Tuning a nanobody against an Epilithonimonas dehydratase

The target is 3-hydroxymyristoyl/3-hydroxydecanoyl-(acyl carrier protein) dehydratase from Epilithonimonas.

Target sequence: MENLLPNSDKDFIGNLIPQRFPFVMVGGLLEYSENHLISEFVIKEDNIFVNENTFQASGLIEHQAQSVALHTGYKYFLLGKESPTGYIGAIKSFEAEILPQIGDVLKSEATIINEMMGVTLVEIITKINDKVIAKSQMKTVVK

Starting nanobody, numbered sequentially along the chain: DVQLVESGGGLVQPGGSLRLSCAASESVFSGNMMAWYRQGPGEQRELVAVITSGGNAFYADSVKGRFTISRDNAKNMVYLLMSNLRPEDTAVYYCNRGNYTPWGQGTQVTVSS

All structures and binding outcomes here are computational predictions, and none has been measured.

Problem: What would you expect the nanobody mutation Y100S to do to binding, if anything?

Solution: Probably nothing. Tyr100, in CDR3, only grazes the target's Asn15, Pro18 and Ser83, so there seems little to lose by removing its ring. Serine settles against the target's Glu82, while hydrogen bonds elsewhere come and go. The starting design remains the baseline, the best design so far.

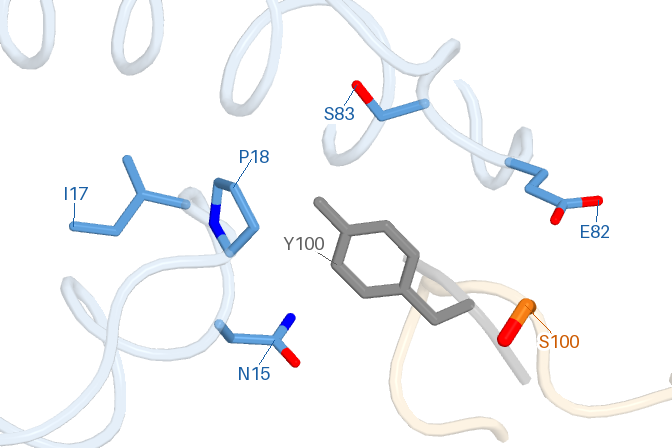
Y100S near the target's Asn15, Pro18, Glu82 and Ser83, with the old side chain gray, the new one orange and target residues blue. Only one of the repeated predictions is pictured each time, with dashes for its possible hydrogen bonds; some don't hold up in repeat predictions, and the text doesn't count them.

Problem: Is the interaction likely to be reinforced by V50E?

Solution: No, it is likely to be badly undermined. Val50, in CDR2, rests against the target's Leu4 and Phe77. With glutamate there, no reliable binding arrangement emerges. A plausible reason is the cost of pressing a charged group into a greasy patch, away from water.

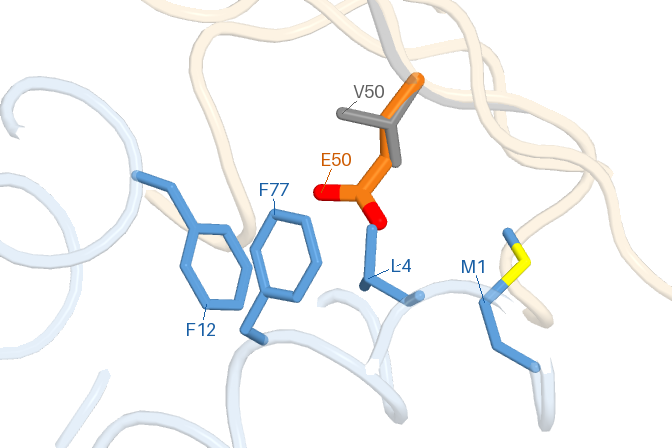
V50E laid onto the earlier design's pose, beside the target's Met1, Leu4, Phe12 and Phe77.

Problem: Is the F58Y+Y59W variant predicted to strengthen or weaken binding?

Solution: It is predicted to strengthen it. In CDR2, Phe58 touches the target's Leu4, and tyrosine adds contact with Asn3. Tyr59 has no consistent partner, whereas tryptophan brushes the target's Met1 and Asn3. Extra contact with the target's N-terminus may explain the gain, though this variant cannot assign it to either mutation. Both enter the baseline.

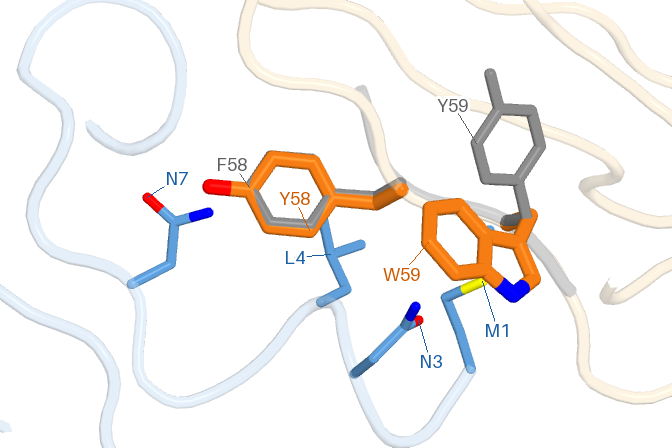
F58Y+Y59W beside the target's Met1, Asn3, Leu4 and Asn7.

Problem: Is binding gained or reduced with T52W?

Solution: Reduced, according to the prediction. Thr52, in CDR2, lies against the target's Asp9. Tryptophan instead meets the target's Asn15, Phe77 and Glu82, with the nanobody docked differently. The bulky ring may not fit the earlier arrangement, and its new contacts apparently fail to compensate.

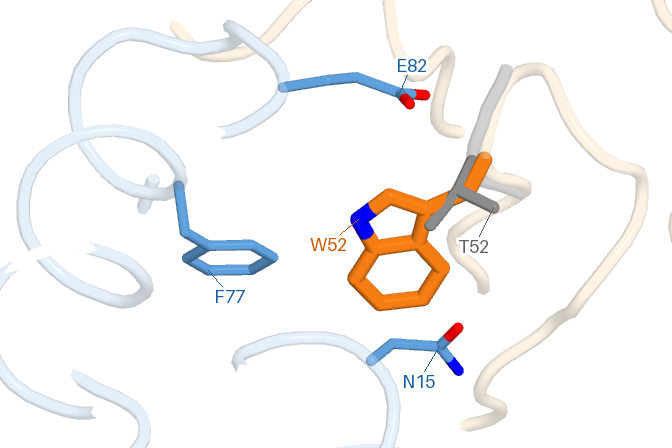
T52W with the old binder laid onto the new pose, near the target's Asn15, Phe77 and Glu82.

Problem: Should Y100H be avoided?

Solution: No, it greatly boosts predicted binding. Tyr100 skims the target's Asn15 through Pro18 and Ser83, while histidine forms a hydrogen bond to Asn15. Its smaller ring, with nitrogens that can donate or accept, seems to supply a well-placed polar contact that neither tyrosine nor serine offers.

Elsewhere, the nanobody's Asn56 gains a hydrogen bond to the target's Asp9, and its Thr52 shifts from the target's Asp9 to Asp11. The baseline now carries F58Y+Y59W+Y100H.

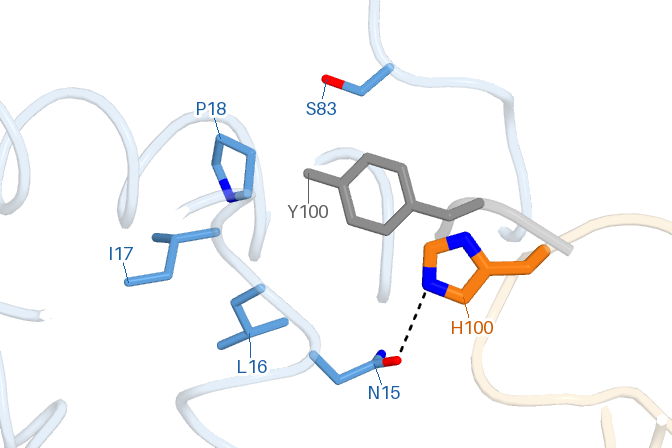
Y100H beside the target's Asn15, Leu16, Ile17, Pro18 and Ser83.

Problem: Is T52N+S53Y harmful or helpful to the complex?

Solution: Very harmful, in the model. In the baseline's CDR2, Thr52 leans on the target's Asp11 and Ser53 hydrogen bonds to it. Asn52 bonds to the target's Asp9 instead, and Tyr53 holds Asp11 through a backbone hydrogen bond. The nanobody's Asn56 loses its bond to Asp9, and its Leu47 loses a backbone bond with the target's Leu78. Larger side chains may unsettle this loop, but the two mutations' effects cannot be separated.

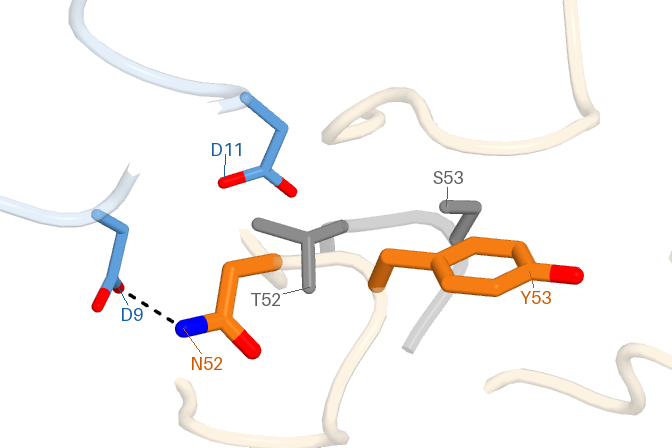
T52N+S53Y beside the target's Asp9 and Asp11.

Problem: What would you expect from W59Y?

Solution: Probably much weaker binding. In the current baseline, Trp59 lies against the target's Met1, Glu2 and Asn3, hydrogen bonds to Asn3, and pairs its backbone with those of Glu2 and Leu4. Tyrosine keeps only a glancing touch on Met1 and Asn3, and the nanobody's Ala57 also loses its backbone bond with Glu2. The broad tryptophan ring appears to hold the target's N-terminus where the backbones can pair.

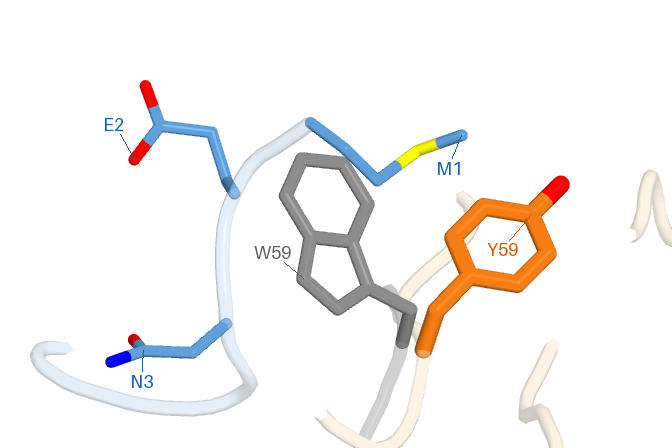
W59Y beside the target's Met1, Glu2 and Asn3.

Problem: Is N99L likely to reinforce the interaction?

Solution: No, it is likely to undermine it severely. Asn99, in CDR3, hydrogen bonds to the backbone of the target's Tyr76 and Lys81 and nestles against Phe77 and Gly80. Leucine is similar in size, but its side chain cannot form hydrogen bonds, and it merely brushes the target's Asn15, Ile17 and Ser83. This spot at the end of a target helix seems to need the amide.

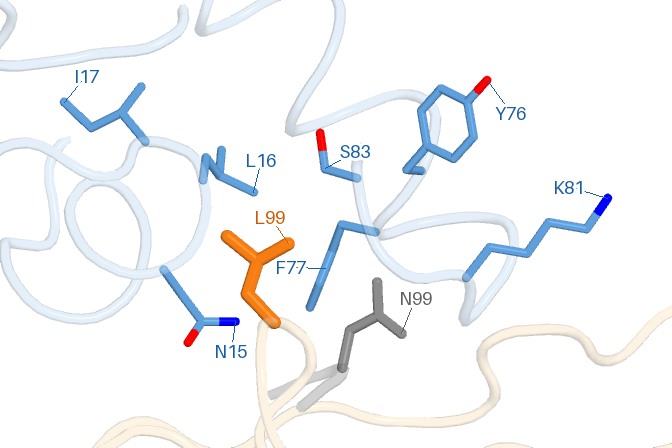
N99L among the target's Asn15, Ile17, Tyr76, Phe77, Lys81 and Ser83.

Problem: Is the T52D variant predicted to strengthen or weaken binding?

Solution: It is predicted to weaken it sharply. Threonine sits against the target's Asp11, whereas aspartate ends up against the target's Asp9, bringing two negative charges together. The nanobody's Asn56 loses its bond to Asp9, and its Ala57 lets go of the target's Met1 and Glu2. Repulsion is a likely cause, and with the tryptophan result it suggests that a compact, neutral residue suits position 52.

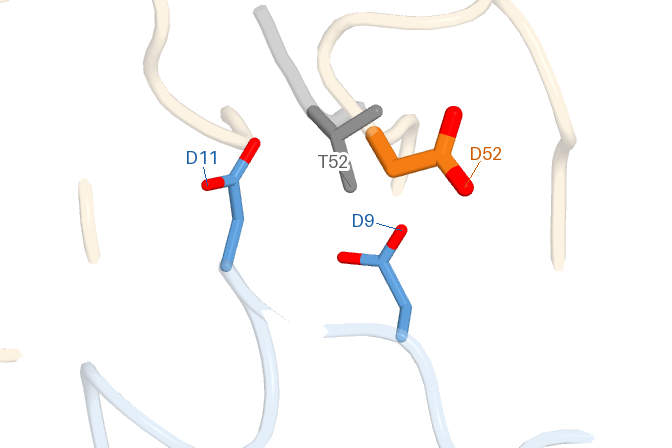
T52D beside the target's Asp9 and Asp11.

Problem: Is binding gained or reduced with W59L?

Solution: Predicted binding is reduced. Leucine retains a backbone hydrogen bond to the target's Asn3, but gives up tryptophan's packing and the backbone pairing with the target's Glu2 and Leu4. Being hydrophobic is evidently not enough to replace the large, flat ring.

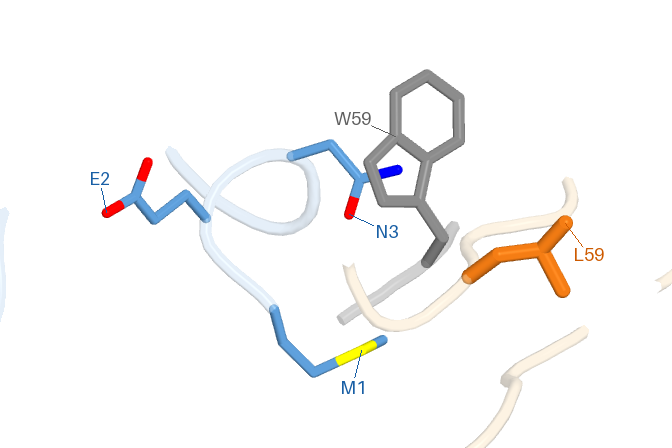
W59L beside the target's Met1, Glu2 and Asn3.

Problem: Should Y58S be avoided?

Solution: Yes, predicted binding drops steeply. Tyr58 spreads across the target's Glu2, Asn3, Leu4, Asn7 and Asp9, and hydrogen bonds to Asp9. Serine only touches Leu4 and bonds to the backbone of Asn3. That small polar contact seems a poor trade for the surface an aromatic ring covers.

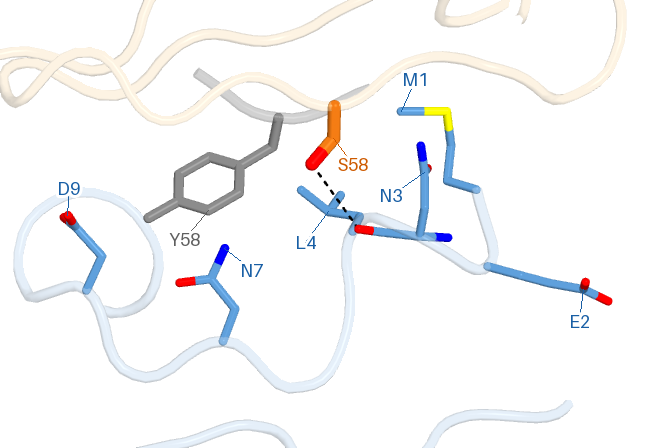
Y58S beside the target's Met1, Glu2, Asn3, Leu4, Asn7 and Asp9.

Problem: Is A57L+N99D harmful or helpful?

Solution: It is predicted to be very harmful. Ala57, in CDR2, touches the target's Met1 and pairs with the backbone of Glu2, while leucine finds no lasting contact. Asp99 loses asparagine's bonds to the target's Tyr76 and Lys81 and only grazes Asn15 and Glu82. Aspartate lacks the amide's hydrogen bond donor, which would fit the N99L result, but either mutation could be responsible.

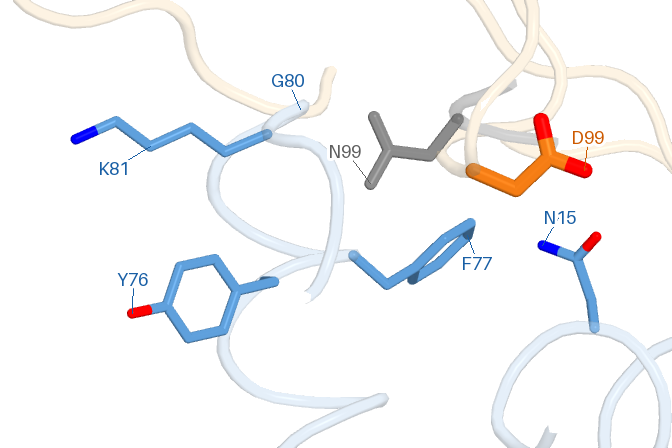
N99D near the target's Asn15, Tyr76, Phe77, Gly80 and Lys81.

Problem: What would you expect W59S to do?

Solution: Probably weaken binding. Tryptophan's packing and hydrogen bonds give way to faint contact with the target's Met1 and Asn3, and the nanobody's Ala57 loses its hold on Met1 and Glu2. Aromatic, aliphatic and small polar replacements all fall short, pointing to a specific need for tryptophan. The contacts do not explain why tyrosine fares worse than serine.

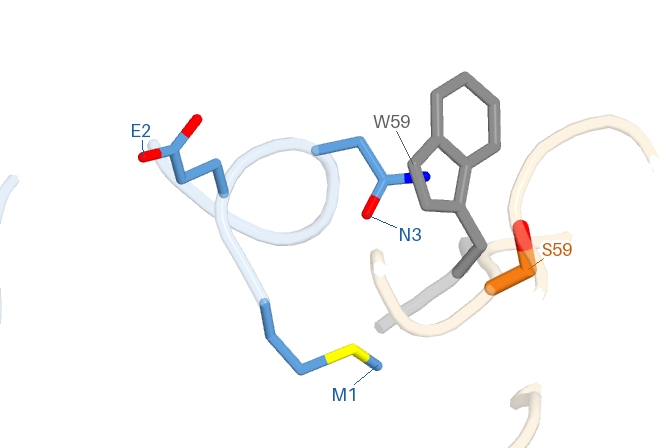
W59S beside the target's Met1, Glu2 and Asn3.

Problem: Is the interaction likely to be reinforced by Y58E+H100Y?

Solution: No, it is likely to suffer greatly, and the modelling finds no dependable complex. The variant removes both the ring that covers the target's N-terminal stretch and the histidine that bonds to the target's Asn15. Glu58 may also be repelled by the target's Glu2 and Asp9, though the loss cannot be pinned on one mutation.

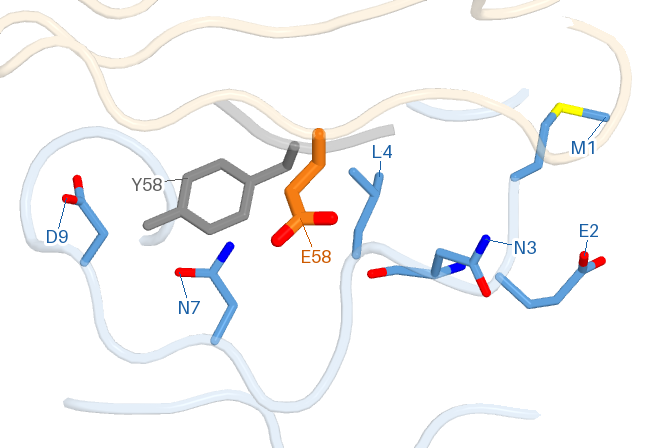
Y58E with the target's Met1, Glu2, Asn3, Leu4, Asn7 and Asp9.

Problem: Is the Y58F variant predicted to strengthen or weaken binding?

Solution: It is predicted to strengthen it. Phenylalanine keeps the ring against the target's Glu2, Asn3, Leu4 and Asn7 while giving up tyrosine's hydrogen bond to Asp9. The nanobody also loses a little contact at Trp59 and a bond from its Arg45 to the target's Gly80, so the contacts do not explain the gain. Together with Y58S, this suggests that the ring matters and the hydroxyl is dispensable. Phe58, the original residue, returns to the baseline.

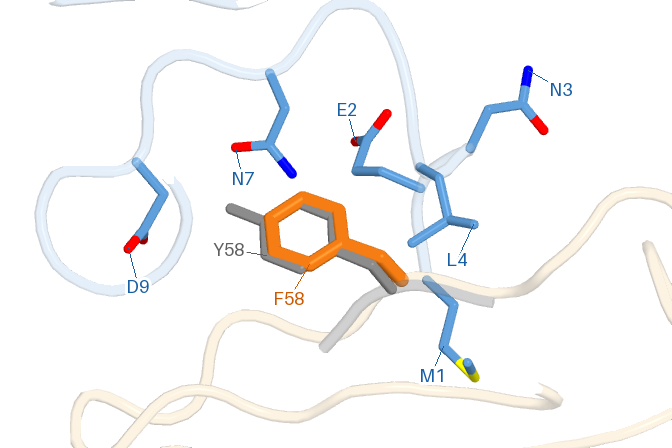
Y58F beside the target's Met1, Glu2, Asn3, Leu4, Asn7 and Asp9.

Problem: Is binding gained or reduced with S53A?

Solution: Neither; predicted binding is about the same. Ser53 hydrogen bonds to the target's Asp11, which alanine only brushes. That bond apparently adds little, perhaps because water can replace it. The baseline keeps serine.

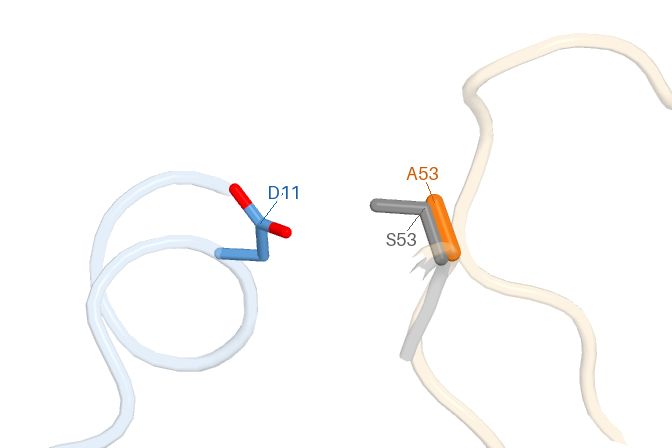
S53A beside the target's Asp11.

The best design overall differs from the start by just Y59W+Y100H. It has a confidently modelled interface and is predicted to bind far better.

Final nanobody: DVQLVESGGGLVQPGGSLRLSCAASESVFSGNMMAWYRQGPGEQRELVAVITSGGNAFWADSVKGRFTISRDNAKNMVYLLMSNLRPEDTAVYYCNRGNHTPWGQGTQVTVSS

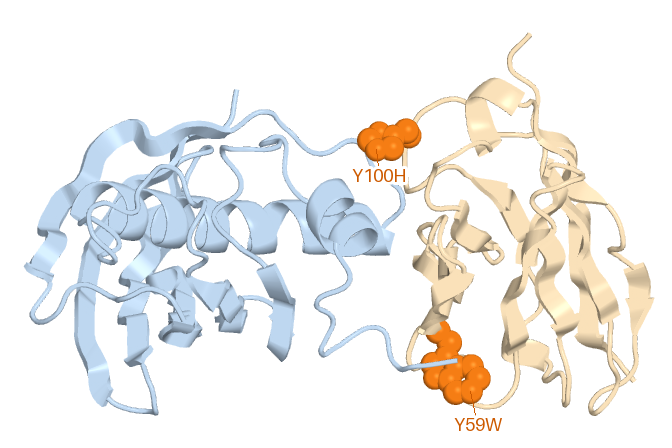
The whole final complex, with the target pale blue, the nanobody pale orange and the side chains that differ from the start as orange spheres.

So what does this target want from a binder? The predictions favor a CDR2 that holds the target's N-terminus, with tryptophan at binder position 59, an aromatic ring at 58, preferably phenylalanine, and backbone pairing through Ala57 and Trp59. In CDR3, they favor histidine at 100 to bond with the target's Asn15, and asparagine at 99 to bond with the backbone of the target's Tyr76 and Lys81.

The modelled interface also has a hydrophobic patch, where the binder's Met33, Leu47 and Val50 meet the target's Phe77. Near the target's Asp9 and Asp11, the predictions favor a compact, neutral threonine at binder position 52 and accept either serine or alanine at 53. They argue against a negative charge at 50 or 52, a bulky ring at 52, losing the ring at 58, and replacing Trp59 or Asn99.